Client: A tyrosine sits on one of the helices that form this site on the target, an NYN domain-containing protein. Against it is a helical minibinder of 65 residues.

Target: MSQPDKAKNHGTAPVTGRGRGGGFRLPFFRKRAAVYYDGFNLYHAVDAYKRPYLKWLDLKALAQAISPSDEVVKRVVWCSAFRPQNKSKMKRHEDYMRALQARGVLCRLGHFVSAIDGCNACGHQWHLAIEKQGDVNLALSIASDAEDNLFDVCYLVSADGDHAATARYLKERFPKKELVLVCPPGRYPNKHILRFADRVVEIEREHLEASLLPQMTKYRTRLLGPPSAIERPEAYDPPELREKGHLKVVVNNG

Starting binder: NKQVRVAKHFLEWVRRNLDRQDPQTVRSFRSLVDAAAAGATDPELRAVLRRTQESLDEHERRAAS

Backbone model:
Amino acid sequence: MSQPDKAKNHGTAPVTGRGRGGGFRLPFFRKRAAVYYDGFNLYHAVDAYKRPYLKWLDLKALAQAISPSDEVVKRVVWCSAFRPQNKSKMKRHEDYMRALQARGVLCRLGHFVSAIDGCNACGHQWHLAIEKQGDVNLALSIASDAEDNLFDVCYLVSADGDHAATARYLKERFPKKELVLVCPPGRYPNKHILRFADRVVEIEREHLEASLLPQMTKYRTRLLGPPSAIERPEAYDPPELREKGHLKVVVNNG
Amino acid sequence: NKQVRVAKHFLEWVRRNLDRQDPQTVRSFRSLVDAAAAGATDPELRAVLRRTQESLDEHERRAAS
Repeated sequence: MSQPDKAKNHGTAPVTGRGRGGGFRLPFFRKRAAVYYDGFNLYHAVDAYKRPYLKWLDLKALAQAISPSDEVVKRVVWCSAFRPQNKSKMKRHEDYMRALQARGVLCRLGHFVSAIDGCNACGHQWHLAIEKQGDVNLALSIASDAEDNLFDVCYLVSADGDHAATARYLKERFPKKELVLVCPPGRYPNKHILRFADRVVEIEREHLEASLLPQMTKYRTRLLGPPSAIERPEAYDPPELREKGHLKVVVNNG
Repeated sequence: NKQVRVAKHFLEWVRRNLDRQDPQTVRSFRSLVDAAAAGATDPELRAVLRRTQESLDEHERRAAS
């Protein structure tokens, strides 16, 4: 029995632009995978490492790293909420969103139009409202894509039990579609979602280290014009760059 | 639009299937429905959300008795 259905030695197409295993298995169609990231849940799991450079994460590369070779990642959706507070955090969030979009990630920001805008109860209450809108966006994205038959396999990246309803709905309404529960790094599978999962995948630190966005992320424009580029924020520089290349003279505030 | 149509399908399914769900799944439905109701602007969607909230209220009331 040969193993020709893929270039199993890493698809014989190294990451340097070679297609993975094309043409080895006819008439076998690769399953279409779609990956849905609970942005807040993943962010907190990554933040727990206390290594800021891990936050400059290529969510498309990560999706490809956690999916098996007999699947093709057709869709990557990042559901996150706008995180206010100060201009530097806002800029980093916007830059990250643009970098993900350049990678083909669909970004769904939670938008909360509160009827209590004048209340100002506290920042905690505001964050909870924003998180819940992200859950709604995630559920709608999965439900809409399932109705459009855009995937055979749904990867739900979250450890938050609030997604149990979404998982249940997917499995009961679309029973032929596979649900994979993806545990963010350092988190355990949530038992309320696990009940509906066909498979479980754990994100490990090694996946994060292998899936970092580069210092410069370039993308094509739709029209003639200079290419756009997104630079990694200095706050997310890897440690070797911060120690060796940035012995900064604080003479002019850099 | 499409998101409104999908949301209505989801909400209809919720209403028809509440009595078959475990308590944690019901809490998850409640959380999604209440969040969607807070953000929805489409009048038809808001009406369906309200009806779904009423169904959840009835379900929770029966479970409490």

How should I read the comparisons?

Consultant: The complexes are computer models, so every structure and outcome is predicted rather than measured. Each step is compared with the reference, the best design so far. Residues numbered above 100, including that tyrosine, Tyr169, are the target's; the rest are the binder's.

Client: In helix 2, Ala35 rests against Lys132 and makes a backbone hydrogen bond to Gln133. What does p.Ala35Gly do?

Consultant: Predicted binding is reduced. The hydrogen bond survives, but the Lys132 contact goes with the methyl group. Glycine may also loosen the helix.

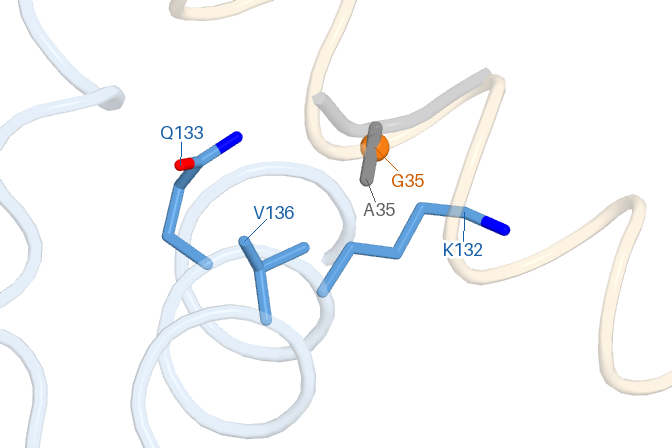
The p.Ala35Gly site near Lys132, Gln133 and Val136, with the old side chain gray, the new one orange and target residues blue. Here and below, any dashes link polar atoms that lie close in one sampled model; the text goes by what most predictions agree on, which may be fewer bonds.

Client: Its neighbor Ala36 touches Val136. How about p.Ala36Ser?

Consultant: That is predicted to be very harmful, and the binder can no longer be placed reliably. A hydroxyl is probably a poor partner for valine's nonpolar surface.

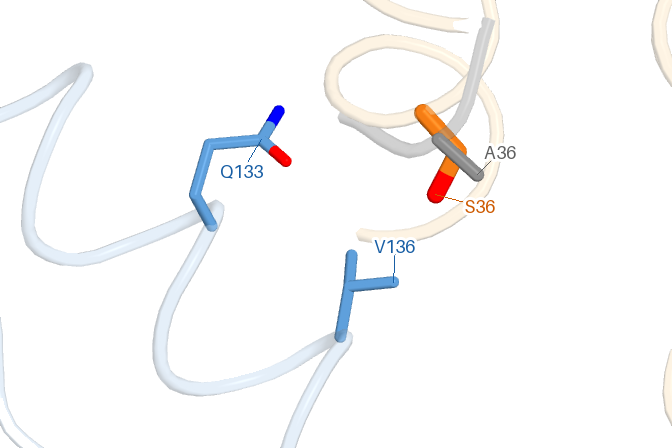
The p.Ala36Ser variant overlaid on the reference pose, beside Gln133 and Val136.

Client: Ser28 lies against Ala164 and Ala165 and hydrogen-bonds to the backbone of Asp162 and Ala165. What happens with p.Ser28Pro?

Consultant: It ranks far lower, with no dependable binding position. Proline cannot donate a hydrogen bond and likely distorts helix 2.

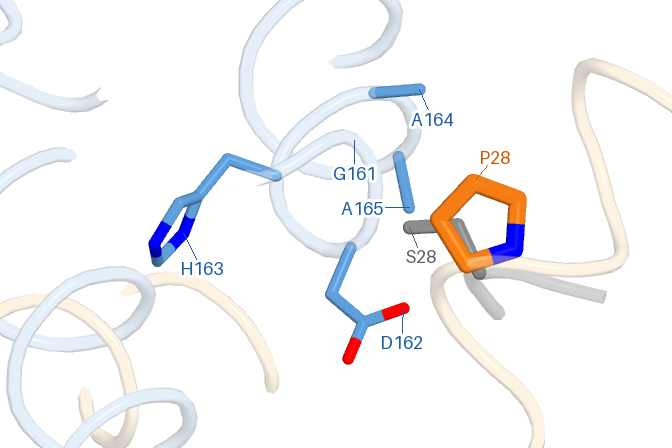
The p.Ser28Pro variant overlaid on the reference pose, with target residues Gly161 through Ala165.

Client: In helix 1, Phe10 meets Tyr169. And p.Phe10Leu?

Consultant: The modelled interaction gets much weaker, and the placement becomes uncertain. Leucine is still hydrophobic, so the ring's size or flat shape seems to matter.

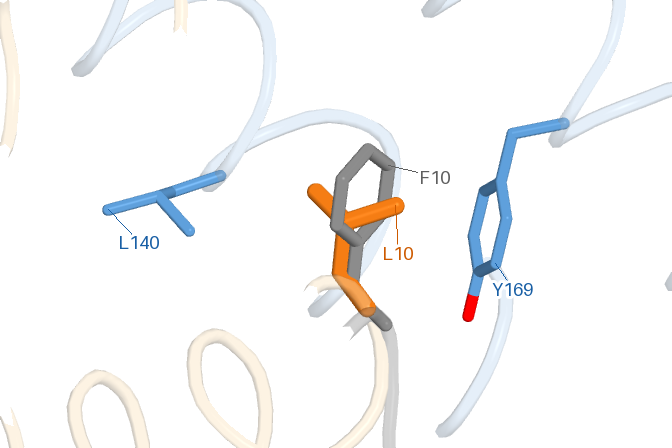
The p.Phe10Leu site with Leu140 and Tyr169.

Client: Lys2 forms a salt bridge with Asp148. What follows from p.Lys2Glu?

Consultant: Predicted binding is sharply reduced, and no convincing arrangement emerges. Reversing the charge presumably turns attraction to Asp148 into repulsion.

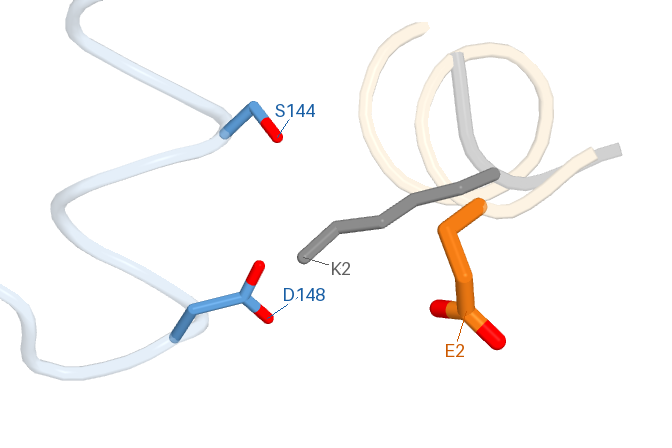
The p.Lys2Glu site with Ser144 and Asp148.

Client: Thr25, in helix 2, leans on Arg168. How does p.Thr25Trp fare?

Consultant: It ranks much lower, and the model cannot settle on a complex. The large indole is probably more than this space can hold.

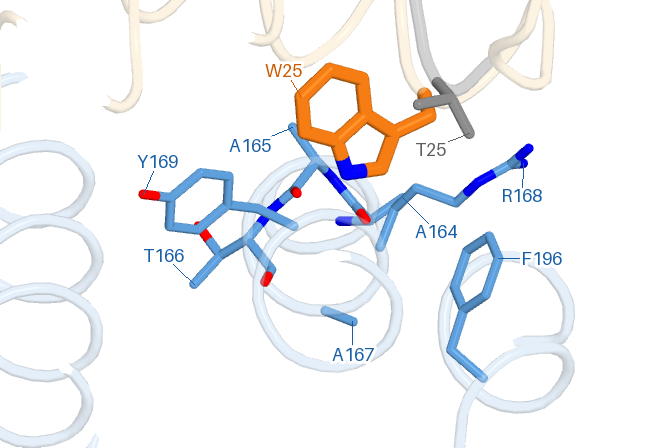
The p.Thr25Trp variant overlaid on the reference pose, with Ala164 through Tyr169 and Phe196.

Client: Trp13, in helix 1, lies across Tyr169 and Glu172. What about p.Trp13Leu?

Consultant: It is predicted to be strongly harmful, leaving the binding position in doubt. Leucine likely covers too little of the surface the indole spans.

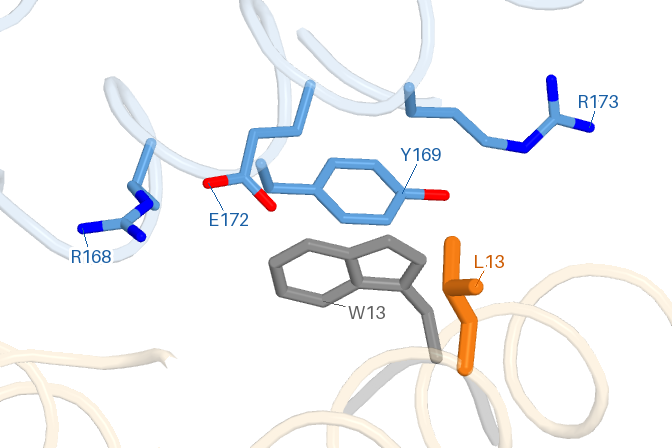
The p.Trp13Leu variant overlaid on the reference pose, with Arg168, Tyr169, Glu172 and Arg173.

Client: Phe29, in helix 2, contacts Ala165. What is the effect of p.Phe29Arg?

Consultant: The modelled interaction gets far weaker, with no trustworthy placement. The mutation plausibly forces a charge into a nonpolar contact, close to the positive Arg168.

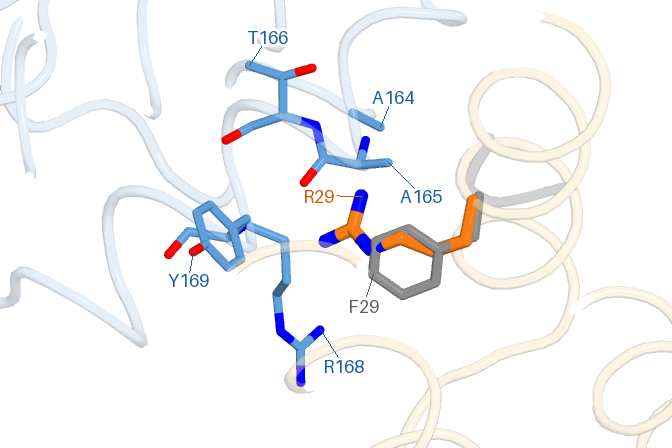
The p.Phe29Arg variant overlaid on the reference pose, with Ala164, Ala165, Thr166, Arg168 and Tyr169.

Client: Arg5, in helix 1, makes a salt bridge with Glu147. And p.Arg5Met?

Consultant: Predicted binding is reduced. Methionine finds no lasting partner, and His9 also loses its hydrogen bond to Glu147. That acid appears to favor a positive or polar neighbor. The starting design remains the reference.

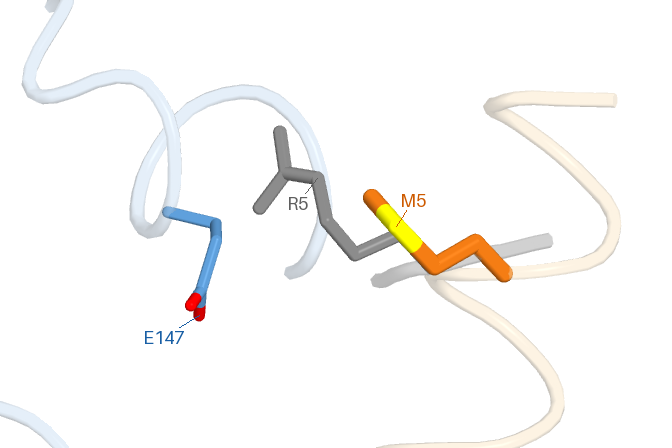
The p.Arg5Met site with Glu147.

Client: Lys8, on the same helix, has no consistent contact with the target. What does p.Lys8Leu do?

Consultant: It ranks higher and becomes the reference. Leu8 makes no consistent contact either, so the interface does not explain the gain. Leucine might stabilize the binder's own fold.

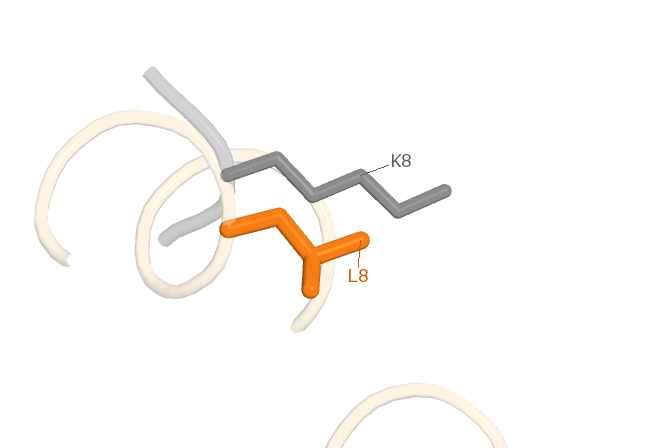
The p.Lys8Leu site, with no target residue near enough to draw.

Client: In this reference, Thr25 only grazes Arg195 and Phe196. How about p.Thr25Val?

Consultant: That is predicted to be helpful, and it carries forward. Val25 nestles against Arg168 and Phe196. Trading a hydroxyl for a methyl likely suits the phenyl ring and arginine's hydrocarbon stem, without tryptophan's bulk.

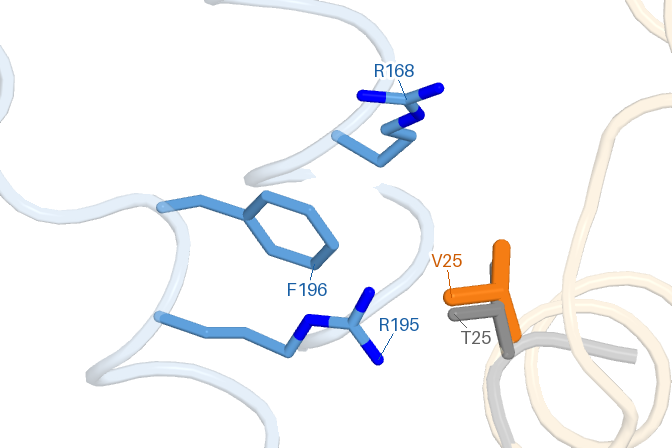
The p.Thr25Val site with Arg168, Arg195 and Phe196.

Client: His9, in helix 1, hydrogen-bonds to Glu147. What happens with p.His9Arg?

Consultant: Predicted binding is improved, and this joins the reference. Arg9 lies against Glu147 and forms a salt bridge with it, which apparently outweighs the nearby like charge of Arg173.

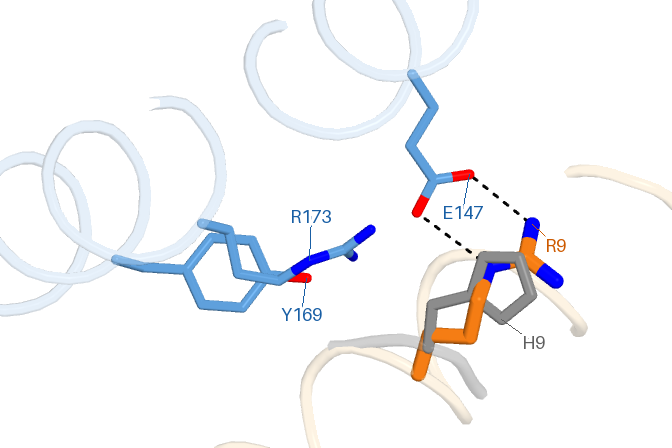
The p.His9Arg site with Glu147, Tyr169 and Arg173.

Client: Lys2 still has its salt bridge with Asp148. What about p.Lys2His?

Consultant: Predicted binding is essentially unchanged, so the reference keeps lysine. His2 hydrogen-bonds to Ser144 and Asp148, and Arg9 is no longer close to Arg173. Hydrogen bonds can seemingly replace the salt bridge here, though an acid is not tolerated.

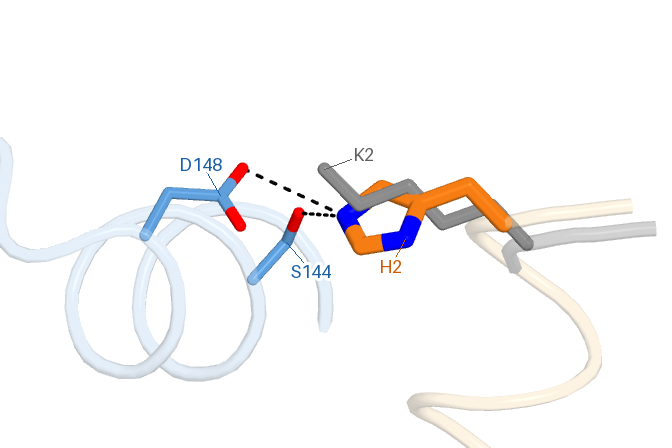
The p.Lys2His site with Ser144 and Asp148.

Client: Asp22, in the loop before helix 2, forms a salt bridge with Arg195. And p.Asp22Ser?

Consultant: The modelled interaction gets much weaker. Ser22 has no stable hold on the target, although Gln21 now rests on Arg168 and Arg9 moves away from Arg173. The likely cost is the lost negative charge beside a basic patch.

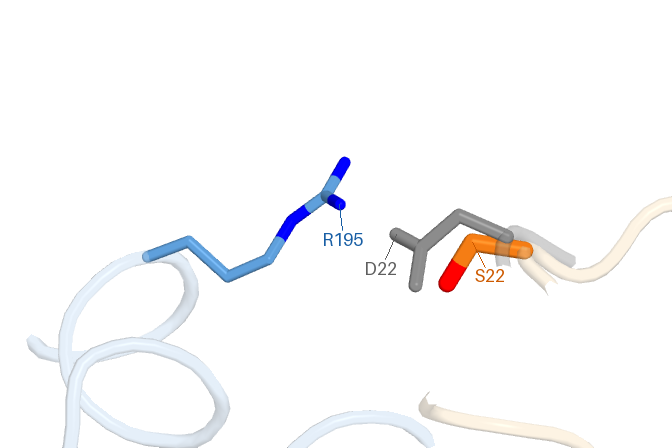
The p.Asp22Ser site with Arg195.

Client: Ala40, in the loop after helix 2, makes no regular target contact. How does p.Ala40Ser fare?

Consultant: It is predicted to be harmless, ranking about level, and is not kept. Ser40 touches Phe112, and Arg9 again loses its proximity to Arg173. A small polar group probably gains little from that ring.

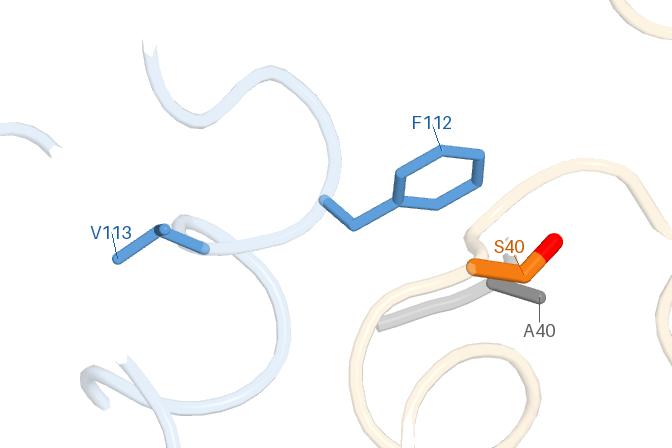
The p.Ala40Ser site with Phe112 and Val113.

Client: Ala7, in helix 1, just brushes Leu140. What does p.Ala7Arg do?

Consultant: It ranks far lower. Arg7 presses against Leu140 and Gln21 gains contact with Arg168, so lost contacts do not account for it. A long, charged side chain may be costly in this nonpolar spot.

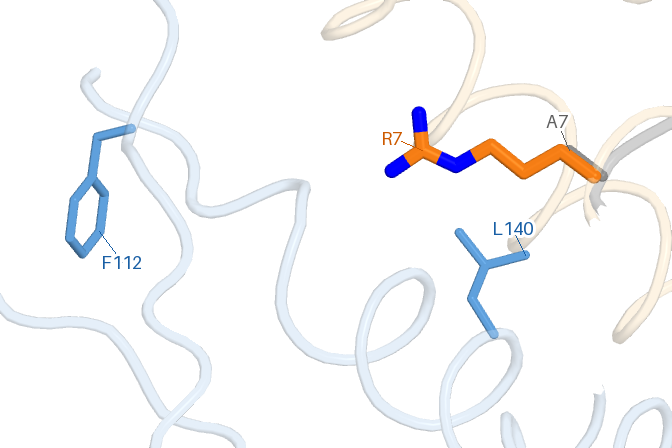
The p.Ala7Arg site with Phe112 and Leu140.

Client: Arg20, at the end of helix 1, forms a salt bridge with Glu172 and sits near the like-charged Arg168. What follows from p.Arg20Gly?

Consultant: Predicted binding is about unchanged, and the reference stands. Gly20 has no persistent contact, so attraction and repulsion both go, perhaps cancelling out. Trp13 shifts from Arg173 to Arg168 and hydrogen-bonds to Glu172, while Ser28 gains a hydrogen bond to the Ala164 backbone.

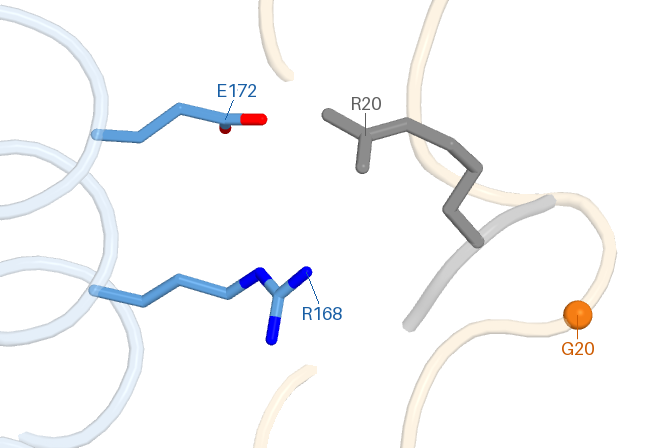
The p.Arg20Gly site with Arg168 and Glu172.

Client: Which design comes out best overall?

Consultant: The one carrying p.Lys8Leu/p.His9Arg/p.Thr25Val. It ranks far higher than the start, and its interface is predicted with confidence.

Final binder: NKQVRVALRFLEWVRRNLDRQDPQVVRSFRSLVDAAAAGATDPELRAVLRRTQESLDEHERRAAS

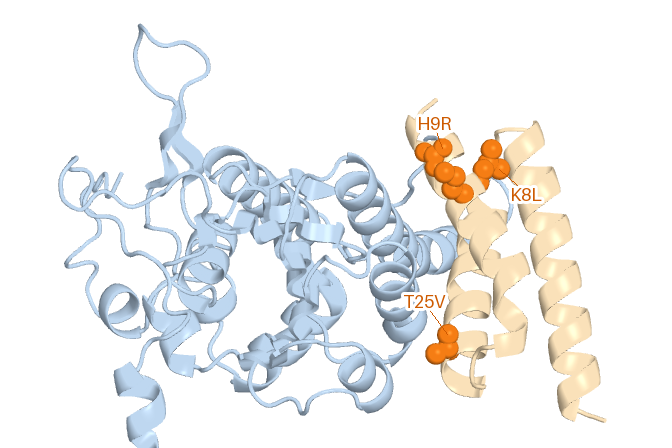
The final complex, with the target pale blue, the binder pale orange and the side chains that differ from the start as orange spheres.

Client: So what does this target want from a binder?

Consultant: The predictions favor a nonpolar center with matched charges around it. In the center, they prefer aromatic Phe10 and Trp13 against Tyr169, Phe29 against Ala165, and a compact, nonpolar Val25 by Arg168 and Phe196. Small residues suit the close approaches: Ser28 bonding to the target's backbone, Ala35 at Lys132, Ala36 at Val136 and Ala7 near Leu140. Val6 and Leu32 also line the interface, though their importance is untested.

Around the edge, they favor arginines at 5 and 9 for Glu147, lysine or histidine at 2 for Asp148, and Asp22 for Arg195. Leu8 is preferred without direct contact, and positions 20 and 40 show some latitude.

They argue against an acid at 2, removing the charge at 5 or 22, shrinking the rings at 10 or 13, arginine at 7 or 29, great bulk at 25, a hydroxyl at 36, and proline at 28 or glycine at 35 within helix 2.